# Nanobody design against the bacterial ribosomal-processing cysteine protease Prp

Target sequence: MIRIATNGLTACQITGHAGYAPKGSDIVCAAVTGIWIGLGFSLEAHSDCLIDVKEIDDGYTMTISHPDASSDLLMKAFITSVSVIADSYPKHIKVITS

Starting nanobody, numbered sequentially along the chain: QVQLQESGGGLVQAGGSLRLSCAASGTGFIILHMGWYRQAPGKERELVAGITSRGSAIYADSVKSRFTISRDNAKNTVYLQMNSLKPEDTAVYYCAALVFRGPFRRYWGQGTQVTVSS

Co-folded model of the target and the binder:
């Protein structure tokens, strides 16, 4: 199961594996990975925030320092995107907002 | 893989100026924002200035108006112009960059000493 934890605006963490299909053929993992990469590049291109990314045991954390209106919107878009995937594959993805 | 090399540190009298440089080298990566952090003895590492790939800059309040960050994207190099230096600016200054090479990862330079004498 992929676990996505967020405070809504300035931090998100992604851990685990979807376990939907064999490695290399897991469309659920590929969708979440694409959304994650898209978030990072969109924050760089369309906001003036600074991003810190740290590797952890089974995933990554991304934190935003100096957030702005654009980074708030992009984080909301990220949460919406992964929540749609989680609704379609509830046994493979969980989104937790704190 | 990605290597960050700082230069330009040293000893300077209070009120003086220094210019730090940091060049990123390596292959197969995309550099996003870059920045400068500093760490004084017995203190935690703190952000001094950050700059996005588009040139938008952020400064710590303690250095605002005295320091100027800039970057040359063609050279993958970030600069810190430090003016009106104070003894409290004495620290090891670290270059940092957010880099994409499959995953995103932050890389750090080795650090350069800046010492401001009163």
């Amino acid at each position: 199961m992929i676990r996505i934890a967020t405070n809504g605006l300035t931090a998100c963490q992604i851990t685990g594996h979807a376990g939907y299909a064999p490695k290399g053929s897991d469309i659920v993992c590929a969708a979440v990975t694409g959304i994650w990469i898209g978030l990072g590049f969109s924050l760089e291109a369309h906001s003036d925030c600074l991003i810190d990314v740290k590797e952890i045991d089974d995933g990554y954390t991304m934190t935003i320092s100096h957030p702005d209106a654009s980074s708030d919107l992009l984080m909301k878009a990220f949460i919406t995107s992964v929540s749609v995937i989680a609704d379609s594959y509830p046994k493979h993805i969980k989104v937790i907002t704190s | 893989q990605v290597q960050l090399q700082e230069s330009g540190g040293g000893l300077v009298q209070a009120g003086g100026s220094l210019r730090l440089s940091c060049a990123a080298s390596g292959t197969g990566f995309i550099i996003l924002h870059m920045g400068w952090y500093r760490q004084a003895p017995g203190k935690e590492r703190e952000l001094v200035a950050g700059i996005t790939s588009r040139g938008s800059a952020i400064y710590a309040d303690s250095v605002k108006s005295r320091f100027t960050i800039s970057r040359d994207n063609a050279k993958n190099t970030v600069y810190l112009q430090m003016n009106s230096l104070k003894p409290e600016d004495t620290a090891v200054y670290y270059c940092a960059a957010l880099v994409f090479r499959g995953p995103f990862r932050r890389y750090w330079g080795q650090g350069t000493q800046v010492t401001v004498s009163s």

All structures and binding outcomes described here are computed, not measured.

## 1. I30→V, H33→K and F100→V

The binder's I30 (CDR1) rests on target F41, and F100 (CDR3) on target I37 and F41, both helix residues. H33 (CDR1) lies against target L50 and I51, hydrogen-bonding to the I51 backbone and, through its own backbone, to target E44. For binding, these substitutions are predicted to be strongly detrimental. No reliable complex emerges, so the cause cannot be located, and the starting sequence remains the working design.

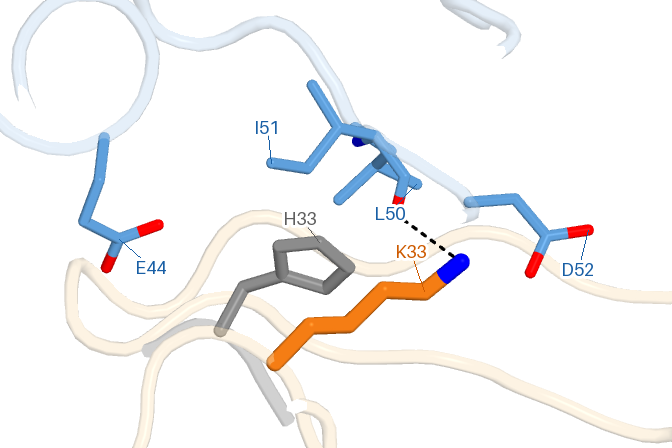
H33→K beside target E44, L50, I51 and D52, with the old side chain gray, the new one orange and target residues blue. Only one of the repeated predictions is pictured each time, with dashes for its possible hydrogen bonds; a bond that most other predictions lack is treated as absent in the text.

## 2. S53→A, I58→L and F104→I

In CDR2, S53 hydrogen-bonds to target E44, and I58 covers target L50 and H66. In CDR3, F104 sits between the target's helix (I37, G40, F41) and strands (V53, M62). The variant is modelled as a weaker binder than the working design. A53 only grazes E44, L58 keeps the same partners, and I104 retains just V53, while binder H33 loses its bond to E44. Lost hydrogen bonds and poorer packing may both contribute.

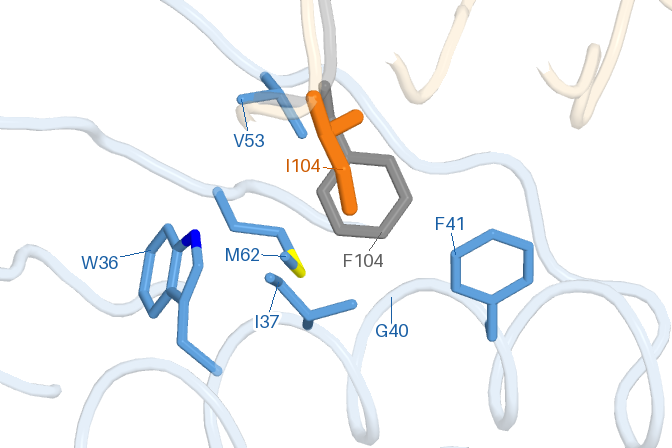
F104→I among target I37, G40, F41, V53 and M62.

## 3. L32→M, I58→V and F100→L

The binder's L32 (CDR1) leans on target F41 and E44, I58 on target L50 and H66, and F100 on target I37 and F41. If all three are replaced, predicted binding goes down sharply. The structure is too uncertain to interpret. Both variants lacking an aromatic ring at position 100 have fared this way, although neither isolates that change.

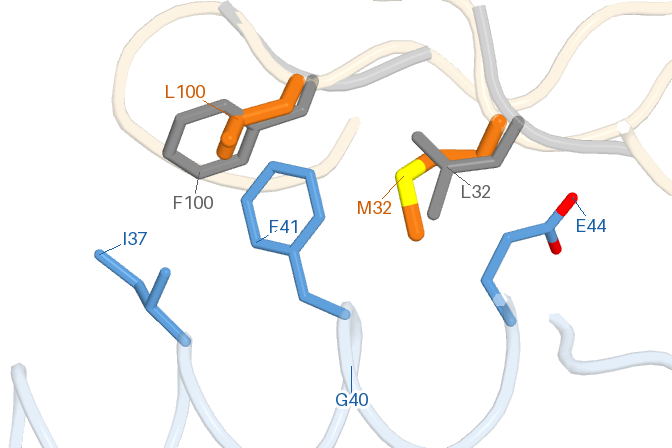
L32→M and F100→L near target I37, F41 and E44.

## 4. F104→L

Here only F104 changes, the binder ring that bridges the target's helix and strands. For this substitution, the model expects binding to fall. Leucine faces the same target residues but scarcely reaches them, and the neighboring binder P103 comes away from target Y60. Hydrophobicity alone seems insufficient at a site that probably needs the size and flat face of a ring.

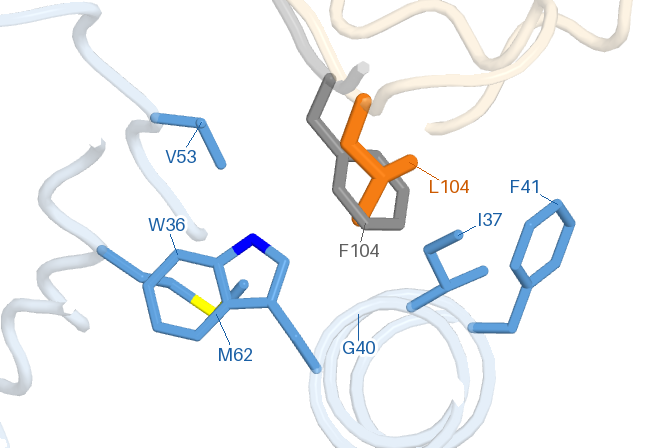
F104→L among target W36, I37, F41, V53 and M62.

## 5. L98→M

The binder's L98, in CDR3, contacts I51 and V53 on a target strand. As far as binding goes, L98→M is predicted to be beneficial. Methionine keeps those partners and also reaches target D52 between them. Its longer, unbranched side chain can plausibly settle along the strand more fully than leucine. This variant becomes the working design.

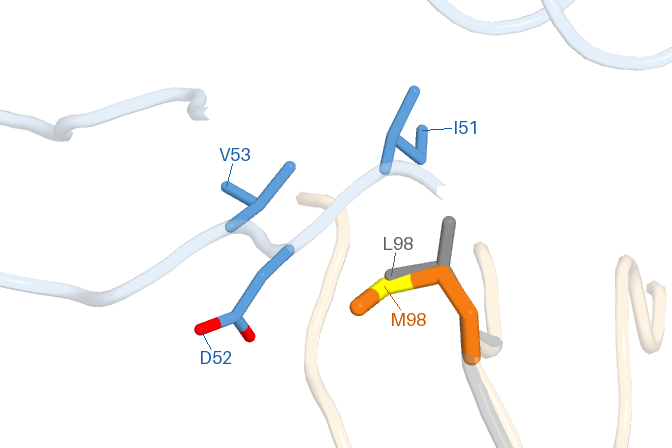
L98→M against target I51, D52 and V53.

## 6. I30→V and H33→I

The binder's I30 touches target F41, while H33 links target E44 and I51 by hydrogen bonds. Built from the new working design, this variant is predicted to be much the weaker binder. V30 still meets F41, and I33 still lies on target L50 and I51, but both hydrogen bonds disappear. Isoleucine has no polar side-chain group to offer the strand backbone, which suggests that packing cannot replace bonding here.

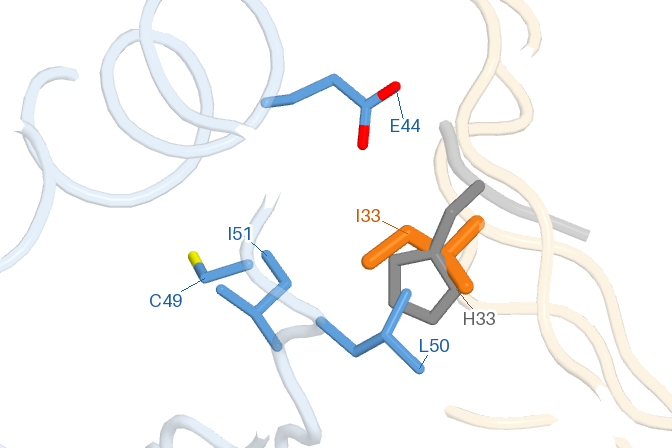
H33→I beside target E44, L50 and I51.

## 7. L32→M, I58→V and F104→Y

The binder's L32 contacts target F41 and E44, and I58 contacts target L50 and H66. F104, now also touching target W36, occupies the site between helix and strands. With these substitutions applied, computed binding goes down. All three keep their partners, and Y104 adds hydrogen bonds to the helix backbone, but binder H33 loses its bond to E44. Burying a hydroxyl in a largely nonpolar site may cost more than it returns, though the other substitutions could be responsible.

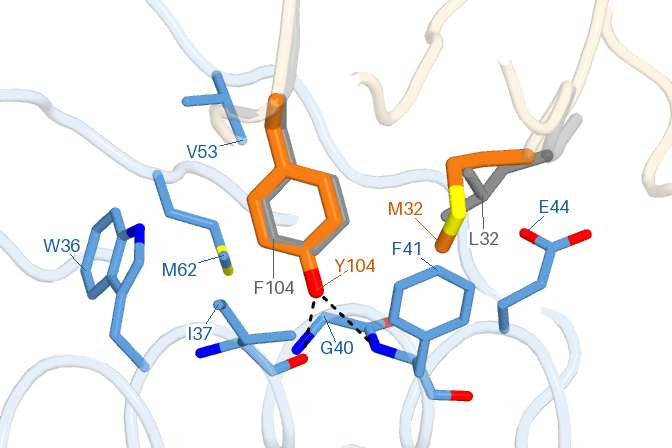
F104→Y and L32→M near target W36, I37, F41, E44 and M62.

## 8. F104→A

This substitution reduces the binder ring that spans target W36, I37, G40, F41, V53 and M62 to a methyl group. The model expects binding to fall steeply, and it finds no dependable placement for the nanobody. Since leucine incurs a smaller penalty, the likely explanation is that F104 anchors the interface by filling this space.

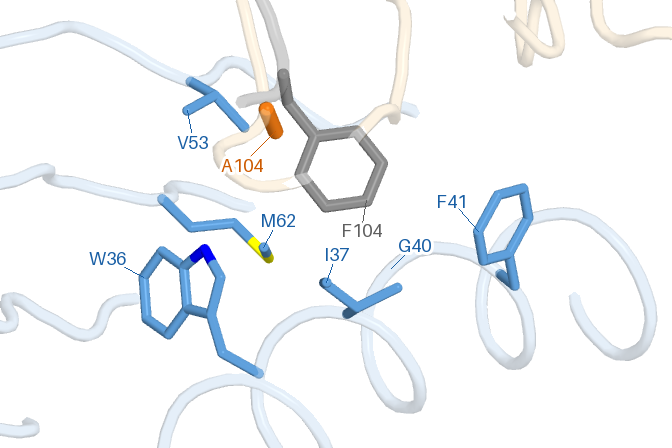
F104→A among target W36, I37, F41, V53 and M62.

## 9. I30→V and H33→P

The binder's I30, on target F41, is again shortened, while H33, bonded to target E44 and I51, becomes proline. The pair is predicted to be highly detrimental to binding. V30 keeps its contact, and P33 touches target E44, L50 and I51 without bonding to them. Proline has neither a backbone NH nor a polar side chain, a probable cause of the loss, although valine's share is unresolved.

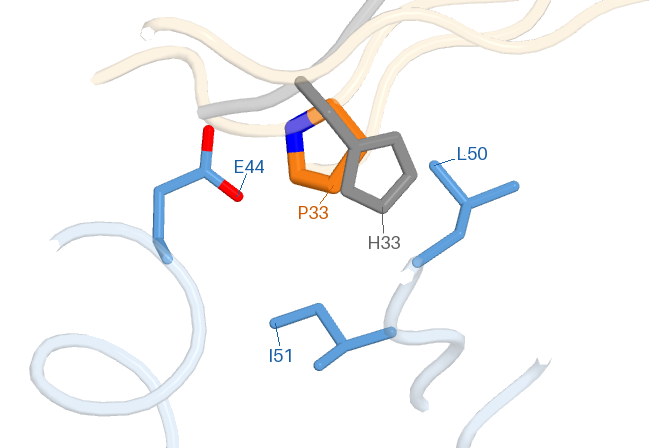
H33→P beside target E44, L50 and I51.

## 10. H33→Y

The binder's H33, between target E44 and the L50–I51 strand, is now changed alone. The resulting variant is modelled as far weaker than the working design. Tyrosine preserves the strand packing and a hydrogen bond to the I51 backbone, yet the backbone bond to E44 is gone. The larger ring may prevent this position from engaging helix and strand together.

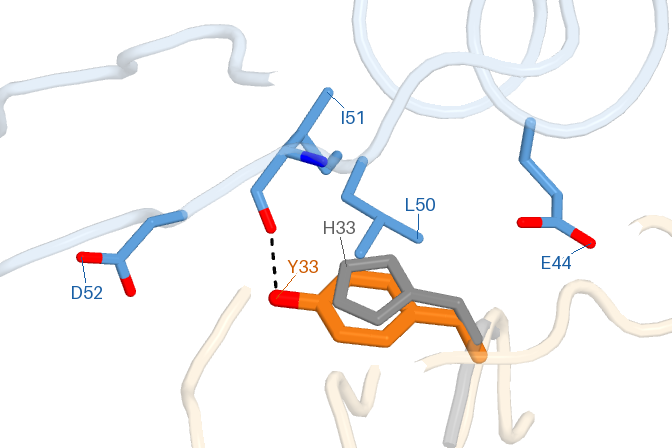
H33→Y beside target E44, L50, I51 and D52.

## 11. I58→L and R106→S

The binder's I58 covers target L50 and H66, and R106 (CDR3) forms a salt bridge with D52 on the target strand. If both are substituted, predicted binding drops considerably. L58 retains its partners, whereas S106 offers D52 only a neutral hydrogen bond, and binder F104 loses contact with target M62. The missing charge pair is the more obvious suspect, but it is not tested alone.

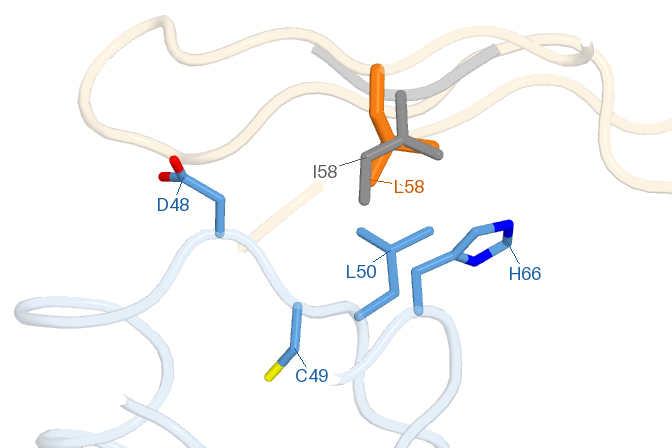
I58→L near target D48, C49, L50 and H66.

## 12. T52→N, G102→F and R106→M

The binder's T52 (CDR2) brushes target E44, C49 and L50, G102 (CDR3) brushes target I37, and R106 pairs with target D52. For this combination, the model expects a large fall in binding. N52 remains marginal, F102 gains packing on target T33 and I37, and M106 touches D52 without a salt bridge. Binder H33 also loses its E44 bond, and F104 its contact with target M62. As with serine, the result is consistent with a need for positive charge at position 106.

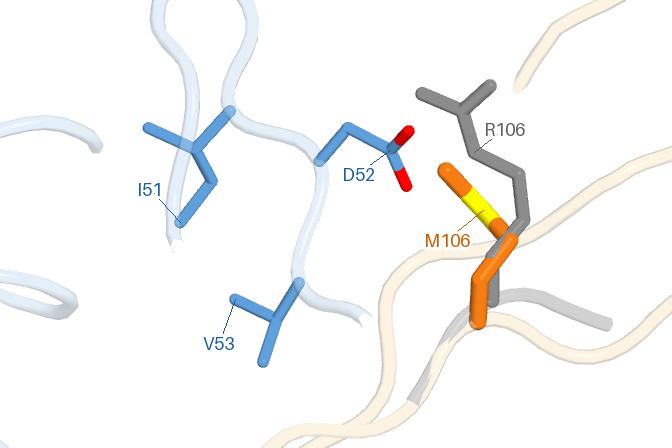
R106→M beside target I51, D52 and V53.

## 13. M98→N and F104→I

The binder's M98 lies along target I51, D52 and V53, and F104 fills the adjoining site between helix and strands. Replacing both is predicted to be severely detrimental, leaving no credible bound structure. Shrinking position 104 is already unfavorable, and a short polar asparagine at 98 plausibly compounds the loss of hydrophobic contact.

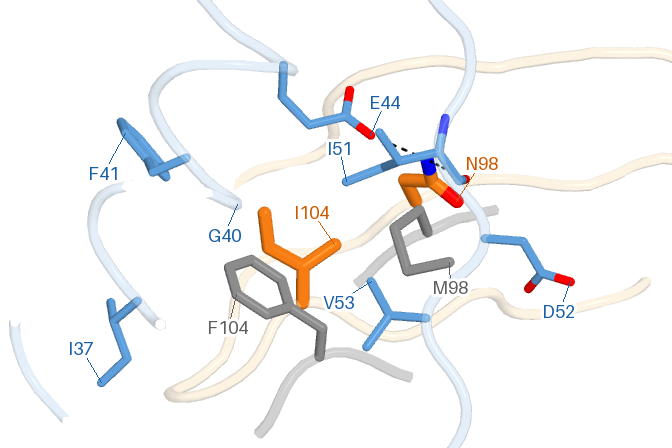
F104→I and M98→N near target I37, F41, I51 and V53.

## 14. S56→A, I58→H and F100→Y

The binder's S56 (CDR2) hydrogen-bonds to D48 in a target loop, I58 covers target L50 and H66, and F100 rests on target I37 and F41. This variant is predicted to be the stronger binder and becomes the working design. A56 touches D48 without bonding, while H58 keeps isoleucine's partners and adds a hydrogen bond to the D48 backbone. Y100 preserves the aromatic packing. Histidine's ability both to pack and to bond may explain the gain, but credit cannot be divided among the substitutions.

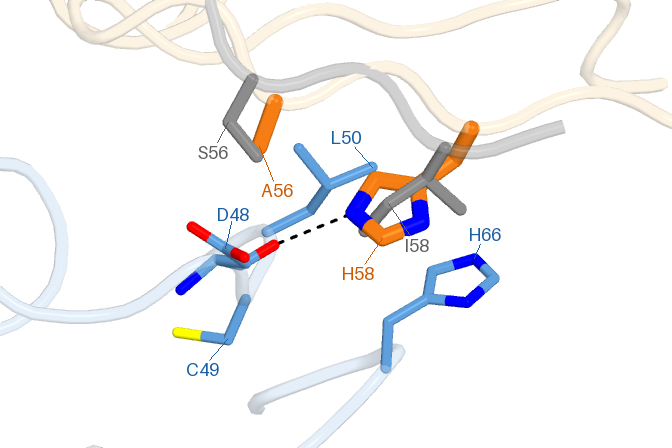
I58→H and S56→A near target D48, C49, L50 and H66.

## 15. S53→A and R54→K

The binder's S53 bonds to target E44. R54 (CDR2) bonds to the backbone of target A45 and S47, where the helix ends, and pairs with target D48. With both replaced, predicted binding stays about flat, and the working design is unchanged. A53 keeps the backbone bond to E44, and K54 keeps the S47 bond and the salt bridge. These may matter more than the serine hydroxyl or arginine's bond to A45.

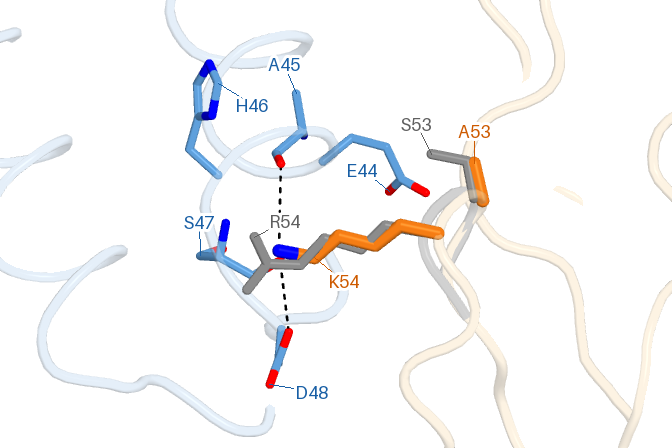
R54→K and S53→A near target E44, A45, S47 and D48.

## 16. R54→F and M98→F

The binder's R54 holds target A45, S47 and D48 through polar contacts, and M98 follows target I51 to V53. For this variant, the model expects binding to fall substantially and gives no trustworthy complex. Phenylalanine cannot supply the charge that lysine preserves at 54, and its rigid ring may fit poorly at 98. Either could account for the result.

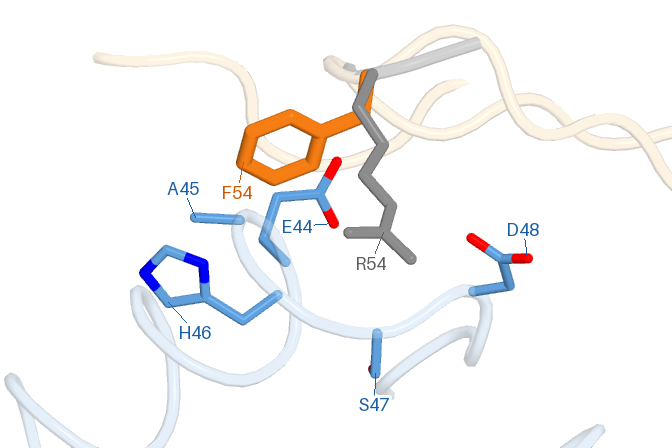
R54→F near target E44, A45, S47 and D48, with the variant laid onto the earlier design's pose.

## 17. H33→N and P103→V

The binder's H33 touches target L50 and bonds to target E44 and I51, while P103 (CDR3) rests on target Y60. Together, the substitutions are predicted to be beneficial, and both are carried forward. N33 keeps both hydrogen bonds, V103 stays on Y60, and binder R106 regains a bond to the I51 backbone. Asparagine's compact amide probably reproduces histidine's role, and valine may relax the loop, but neither is isolated.

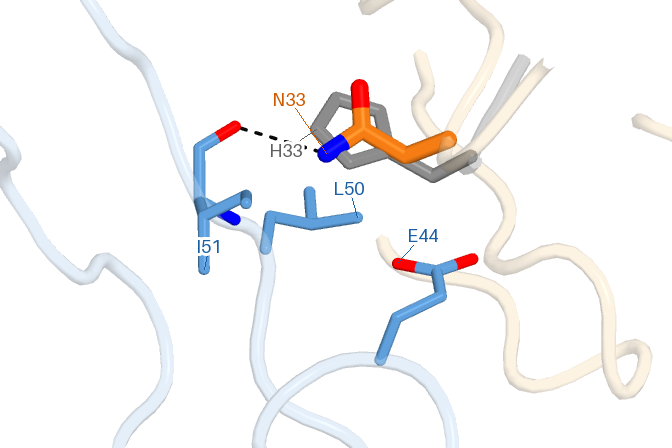
H33→N beside target E44, L50 and I51.

## The final design and the preferences of Prp

The best design overall carries H33→N, S56→A, I58→H, L98→M, F100→Y and P103→V. It has a confidently modelled interface and is predicted to bind far better than the starting nanobody.

Final sequence: QVQLQESGGGLVQAGGSLRLSCAASGTGFIILNMGWYRQAPGKERELVAGITSRGAAHYADSVKSRFTISRDNAKNTVYLQMNSLKPEDTAVYYCAAMVYRGVFRRYWGQGTQVTVSS

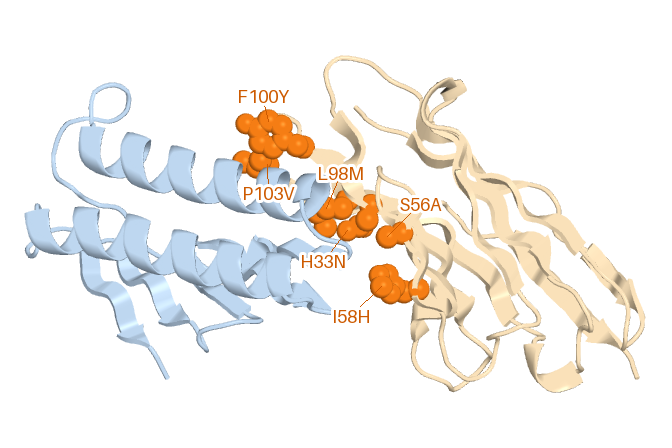
The final complex, with the target pale blue, the binder pale orange and side chains that differ from the start as orange spheres.

The predictions favor hydrophobic anchoring by CDR3. Binder position 104 does best with phenylalanine between the target's helix and strands, and position 98 prefers methionine to leucine along target I51 to V53. An aromatic ring at 100 covers target I37 and F41 in every improved design.

Around this core, the predictions favor specific polar contacts. Binder position 33 suits asparagine or histidine, which bond to both target E44 and I51. Positive side chains at binder positions 54 and 106 complement target D48 and D52, respectively, and histidine at 58 accompanies a gain near target L50 and H66. The hydroxyls at binder positions 53 and 56 appear dispensable in the combinations tested.

The clearest changes to avoid, on the evidence of single substitutions, are shrinking binder position 104 and placing tyrosine at 33. Combined variants also argue against nonpolar residues at 33, nonaromatic residues at 100, and removal of either positive charge.